# An antibody against a bacterial ABM domain

Let's begin on the surface our binder covers: a long, partly hydrophobic loop, the helices around it, and a second loop alongside. It belongs to a bacterial ABM domain-containing protein, and the binder is an antibody Fv.

The target: MITRNWTGVVKPERSADYLHHLQNDTLKKLSSIKGFLNASILQRVVTDGIEYLVVTYWENMDAIKKFAGETADIAVVPPIAQEMMVRYDPVVRHYEEVLTFSPIISSQF

The starting antibody: VH: EVTLKESGPALVKPTQTLTLTCTFSGFPVDDFNMEVGWIRQPPGKALEWLANIWWDDSERYNPSLKNRLTISKDTSKNQVVLTMTNMDPVDTATYYCARQTQFIAIVWGQGTMVTVSS VL: DIQMTQSPSSLSASVGDRVTITCLASEDTGDYFAWYQQKPGKAPKLLIYAAEYRFSGVPSRFSGSGSGTDYTLTISSLQPEDFATYYCQQGNGKSPTFGGGTKVEIK

Folding the sequences together gives this model.
Amino acid sequence: MITRNWTGVVKPERSADYLHHLQNDTLKKLSSIKGFLNASILQRVVTDGIEYLVVTYWENMDAIKKFAGETADIAVVPPIAQEMMVRYDPVVRHYEEVLTFSPIISSQF
Amino acid sequence: EVTLKESGPALVKPTQTLTLTCTFSGFPVDDFNMEVGWIRQPPGKALEWLANIWWDDSERYNPSLKNRLTISKDTSKNQVVLTMTNMDPVDTATYYCARQTQFIAIVWGQGTMVTVSS
Amino acid sequence: DIQMTQSPSSLSASVGDRVTITCLASEDTGDYFAWYQQKPGKAPKLLIYAAEYRFSGVPSRFSGSGSGTDYTLTISSLQPEDFATYYCQQGNGKSPTFGGGTKVEIK
């Protein structure tokens, strides 16, 4: 399992528009790709906007390449999303999951 | 595995409209990350970006040329088409199509030379 | 528009020399920044993307560095096949722009 992590800072007044774009366009299209598993959208307030950490979960790099192509490390940010940004990372980072832990076993005590 | 090929006239008269077609394989026009653009290079001069089209039908144009340029895609033919109006001898150049990611041209066609002359 | 000032416009160097080419952007590119190599009669080829990442198949003697507005392409040991014109390009925001090019010639 591999995560694809990207960070961008959205103009404060465009935060709702950006989440709408993710839900109704980007993530919707990703869900049709075999090997896409899940997404987590995280945020924090920064000096000049709202920073989003977009984490998508994939079976392997081959699945990611169906979305991102041969230069998978380049961030894919369409013009409509670019217009909402203060700034954004031009690259994404891919991480291999090597450990997962759930406290569910401890809550069953 | 991605290839692009430009086609169109080699000679155009001043004031005529140029139509260039980029035919590609190795990815479909409606591919999730499709971004195809056009770049030109006058003989002995620097590269100039013209326009691109994205998978979501977004279009971007060089601001100095936007009134003369139209870009479109034809999904049935795996093609992207550039139209440039009111051609002038200064528009003589090699025209390239390219697969782009965020404006960075990762795969280029071989180019087609267009001469604008009476 | 982000204007790109590329320097030098040409240079002569010997095989084995370290070569540096610079680009200055008029505004922050956000590291949407690339370098291309073009040989006469050929289409350009991507060398460096996102300021510092080598494209697939590019020899390790090519490196990119810089951020914001100041970018450098370095060829650590010039080879005979490195005769070409090199272009920088920014891809941030409204429309990409290219530098004027640097022609590298062997002495």

Every structure and binding effect here is computed, not measured. H: and L: mark the antibody's heavy and light chains, target residues have no prefix, and numbering is sequential along each chain. Each round mutates the parent sequence, our best design so far.

## CDR-H2 and the proline pair

We start with H:D56Y + L:N92T, which, placed in the parent sequence, shifts predicted binding very unfavorably. H:D56 only grazes P78 and I80, and L:N92 has no lasting contact. The mutant cannot be placed reliably, so we have no new contacts to explain the drop.

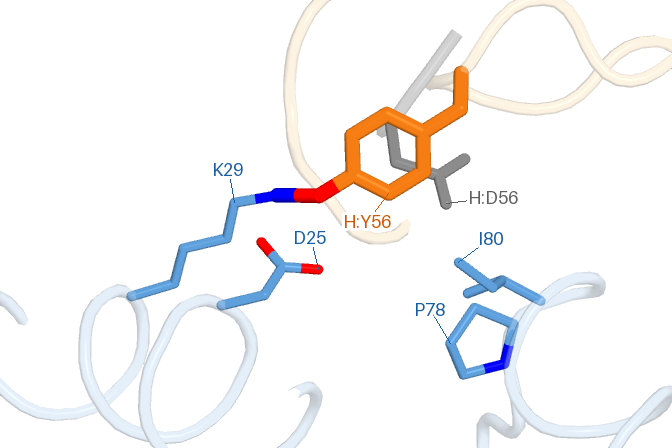
H:D56Y near P78 and I80, with the old side chain gray, the new one orange and target residues blue. In every panel, a dashed line is a polar contact in that particular model; the text goes by what most predictions agree on, which may be fewer bonds.

With H:W55Y + L:D31N, binding is expected to stay about level with the parent sequence. The smaller ring at H:55 keeps P78 but gives up V76, while L:31 skims P90 either way. The full tryptophan seems dispensable, but we keep neither mutation.

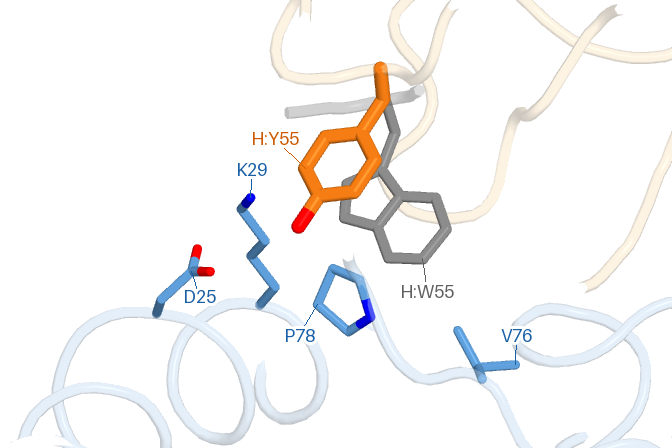
H:W55Y beside V76 and P78.

For H:W54M + L:Y32V, the model expects binding to fall. In the parent sequence, H:W54 lies against P78 and P79, and L:Y32 against Y88 and P90. Aromatic faces pair well with proline, so losing both rings may be costly, though the mutant gives no trustworthy structure to check.

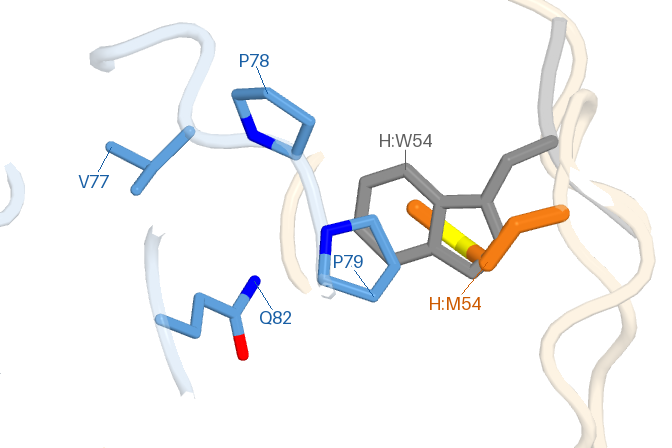
H:W54M beside P78 and P79.

## The aromatic residues around the long loop

Given H:F32Y + L:Y32F, the model would expect improved binding. H:32 gains a hydroxyl and stays against K29, I33 and F67, leaving L30. L:32 sheds its hydroxyl yet keeps Y88 and P90, suggesting that the ring suffices there, and L:A50 now reaches P90 too. We cannot divide the credit, and both mutations enter the parent sequence.

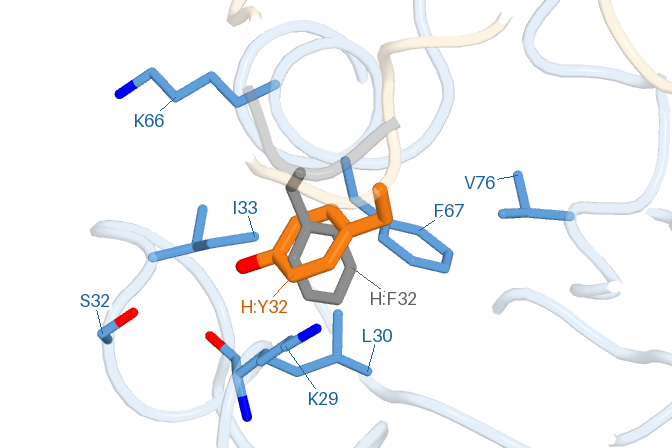
H:F32Y among K29, L30, I33 and F67.

L:Y49V + L:F55D leaves the predicted hold on the target looser. The framework residue L:Y49 touches D73 and I74 and hydrogen-bonds to D73; valine retains only I74. L:D55 replaces packing against T71 with a hydrogen bond. Meanwhile H:Q102 loses I74 and L:A50 loses P90. The new bond apparently cannot repay the lost packing.

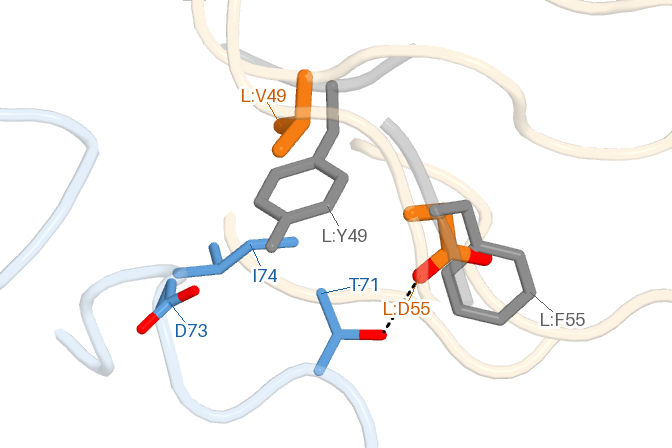
L:Y49V + L:F55D facing T71, D73 and I74.

In this model, H:S58Y + L:Y49K appears to leave the antibody far worse at binding. A bulky ring replaces the serine against P79, and a flexible cation replaces the ring over D73 and I74. Either could disturb the fit, but no dependable pose emerges to tell us.

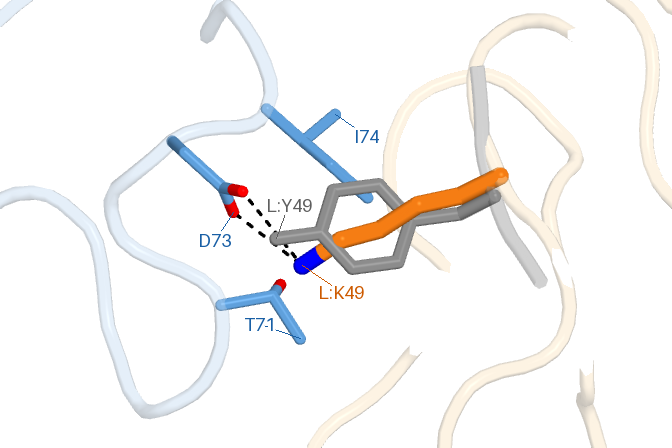
L:Y49K near T71, D73 and I74.

## P79 and the loop backbone

Placed in the parent sequence, H:M34F + H:S58T shifts computed binding favorably. H:34 makes no stable target contact before or after, so any effect is probably indirect. Threonine keeps H:58 against P79 while adding just a methyl group. H:R60 gains a hydrogen bond to Q82, and L:Y49 loses its bond to D73. We carry both mutations forward without knowing which helps.

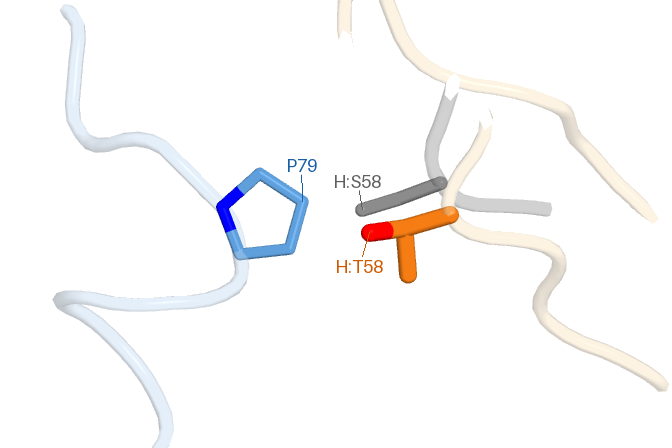
H:S58T next to P79.

Once we consider H:T101Q, binding is expected to increase over the parent sequence. In CDR-H3, threonine rests against I74. Glutamine keeps that contact and adds hydrogen bonds to the backbone of A68 and T71, so its longer reach and amide tip plausibly explain the gain. Elsewhere, L:Y49 regains its D73 bond, while H:Y32 loses K29, H:Q102 a bond to Q82, and L:F55 its T71 contact. The glutamine stays.

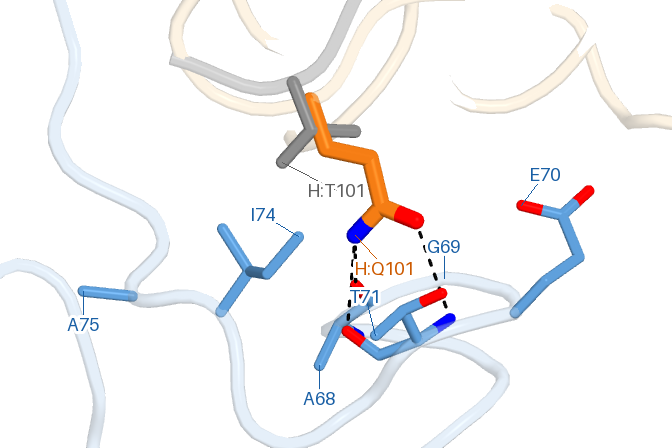
H:T101Q alongside A68, T71 and I74.

## CDR-H1, CDR-L2 and their neighbors

For H:N33S + L:G30R, the model expects binding to drop. H:N33 sits against F67 and hydrogen-bonds to its backbone, whereas the shorter serine merely brushes that region. L:R30 meets R87, bringing like charges together, and K29 trades contact with H:D31 for H:Y32. Either the lost bonds or the repulsion could be responsible.

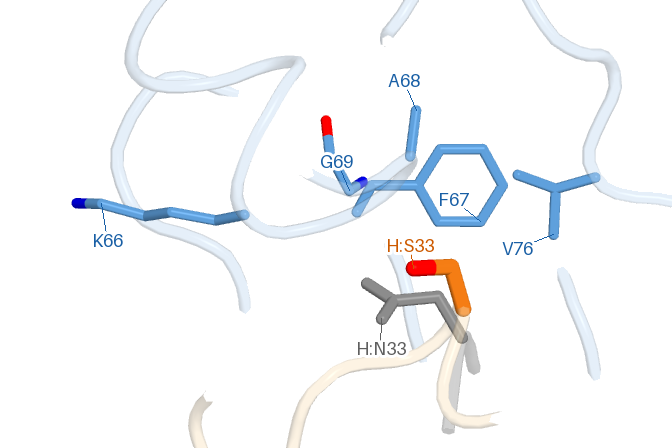
H:N33S near F67, A68 and G69.

Given H:D31A, we would expect essentially unaltered binding. H:D31 touches K29 and bonds to it through the antibody's backbone. Alanine loses both interactions, but H:Y32 picks up K29, perhaps compensating. The parent sequence stands.

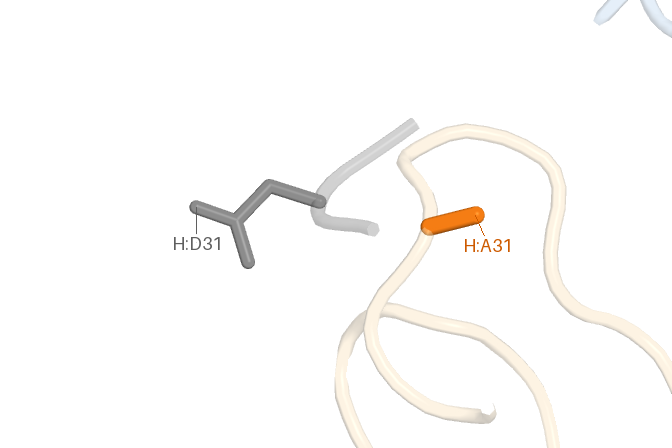
H:D31A, with the old binder laid onto the new pose and no target residue close enough to draw.

L:Y49P loosens the modelled grip relative to the parent sequence. Tyrosine here spans T71, D73, I74 and V91 and bonds to D73; proline reaches only I74. H:Y32 gains K29, H:D56 gains P79, and H:Q101 moves its T71 bond from backbone to side chain. As with valine, the missing ring is a likely cost, and proline may also strain the framework.

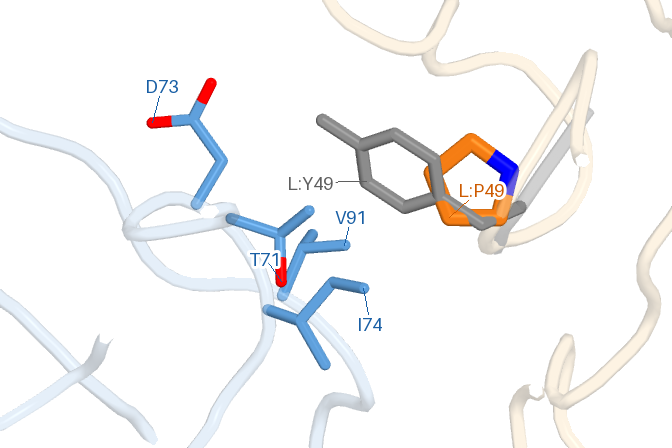
L:Y49P opposite T71, D73, I74 and V91.

In the model, H:W55D + L:Y53W leaves the antibody about as good a binder as before. H:55 exchanges packing against V76, V77 and P78 for a salt bridge to K29, and L:W53 covers D73 as well as V91. H:Y32 gains K29 and a bond to S32, and H:N33 bonds to the A68 backbone, but H:D31 loses K29 and L:Y49 its D73 bond. These trades may cancel, and we adopt neither mutation.

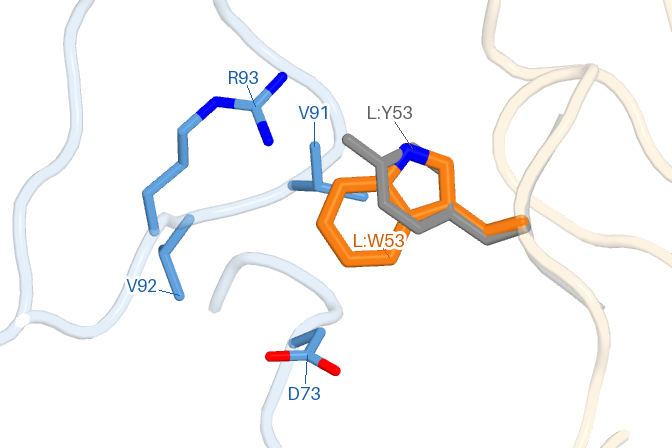
L:Y53W beside D73 and V91.

L:Y53N, placed in the parent sequence, leaves predicted binding roughly where it was. Tyrosine leans on V91, while asparagine scarcely reaches V91 or D73, and H:N33 gains a bond to the A68 backbone. This position seems tolerant of both larger and smaller side chains. We stay with tyrosine.

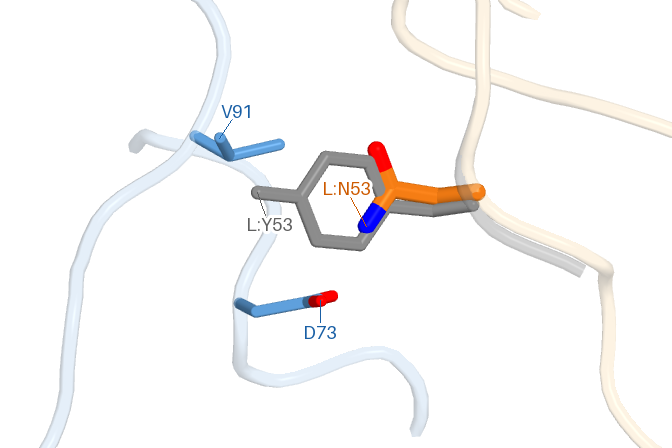
L:Y53N beside D73 and V91.

With H:D31A + H:W55H, binding is expected to increase relative to the parent sequence. H:31 gives up K29, H:55 gives up V76, V77 and P78, and neither new residue holds a contact. But look at H:Y32: it leaves I33, settles against D25, and hydrogen-bonds to D25 and T26. Perhaps the smaller neighbors let it reposition. Since H:D31A alone changes little, the histidine seems necessary to this gain, by itself or together with the alanine. Both go forward.

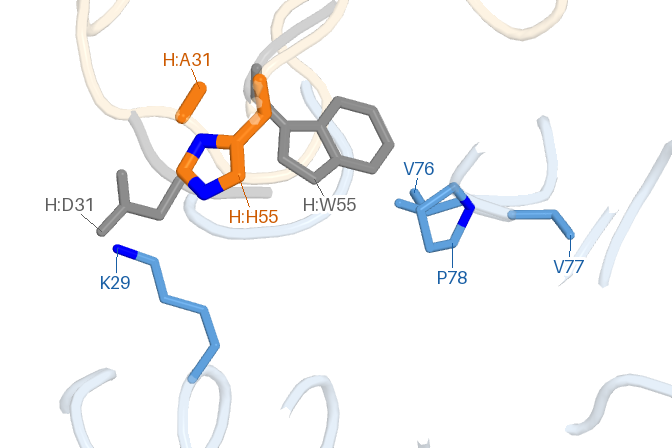
H:D31A + H:W55H with K29, V76, V77 and P78.

For H:Y32N + L:A50F, the model expects binding to fall steeply. H:Y32 bonds to D25 and T26 and also lies against K29, F67, V76 and P78; asparagine offers only a hydrogen bond to K29. L:F50 extends from P90 to I74 and V91, and H:Q102 gains a bond to Y88. Losing the tyrosine looks the likelier cause, although the added bulk at L:50 could contribute.

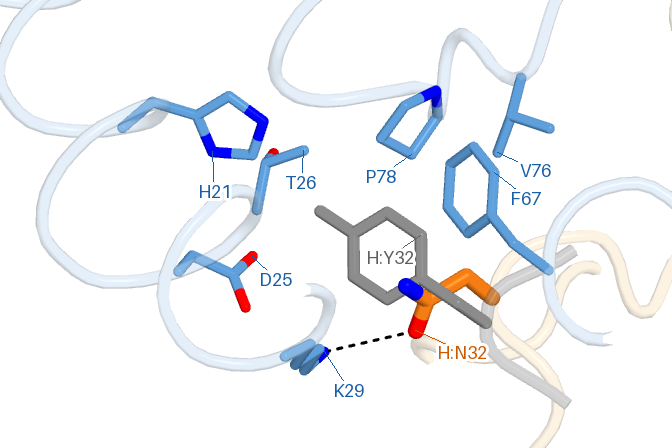
H:Y32N among D25, T26, K29 and F67.

## The whole interface

Our best design carries H:D31A + H:F32Y + H:M34F + H:W55H + H:S58T + H:T101Q + L:Y32F, and is predicted to bind far better than the start, with a confidently modelled interface.

Its sequence: VH: EVTLKESGPALVKPTQTLTLTCTFSGFPVDAYNFEVGWIRQPPGKALEWLANIWHDDTERYNPSLKNRLTISKDTSKNQVVLTMTNMDPVDTATYYCARQQQFIAIVWGQGTMVTVSS VL: DIQMTQSPSSLSASVGDRVTITCLASEDTGDFFAWYQQKPGKAPKLLIYAAEYRFSGVPSRFSGSGSGTDYTLTISSLQPEDFATYYCQQGNGKSPTFGGGTKVEIK

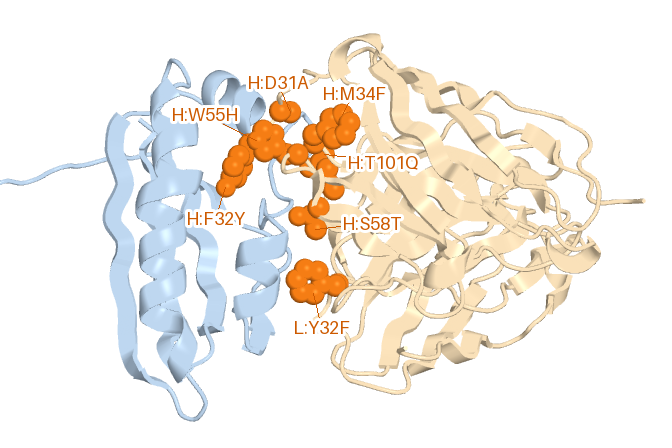
The final complex, with the target pale blue, the binder pale orange and side chains that differ from the start as orange spheres.

So what does this target want? The predictions favor aromatic anchors: tyrosine at H:32, combining broad packing with bonds to D25 and T26; tyrosine at L:49, across T71, D73 and I74; and rings at H:54 and L:32, against P79 and P90.

They also favor amides that reach the target's backbone, with H:N33 bonding to A68, H:Q101 to A68 and T71, and H:Q102 to V77. Beside P79, the favored design has a compact threonine at H:58 and an arginine at H:60 that engages Q82 and E83. H:31, H:55 and L:53 appear more forgiving, and extra contact there need not help.

The predictions advise against stripping the anchor rings. More tentatively, because these mutations come in pairs, they discourage shortening H:N33, adding bulky rings at H:56, H:58 or L:50, and placing a positive charge beside R87.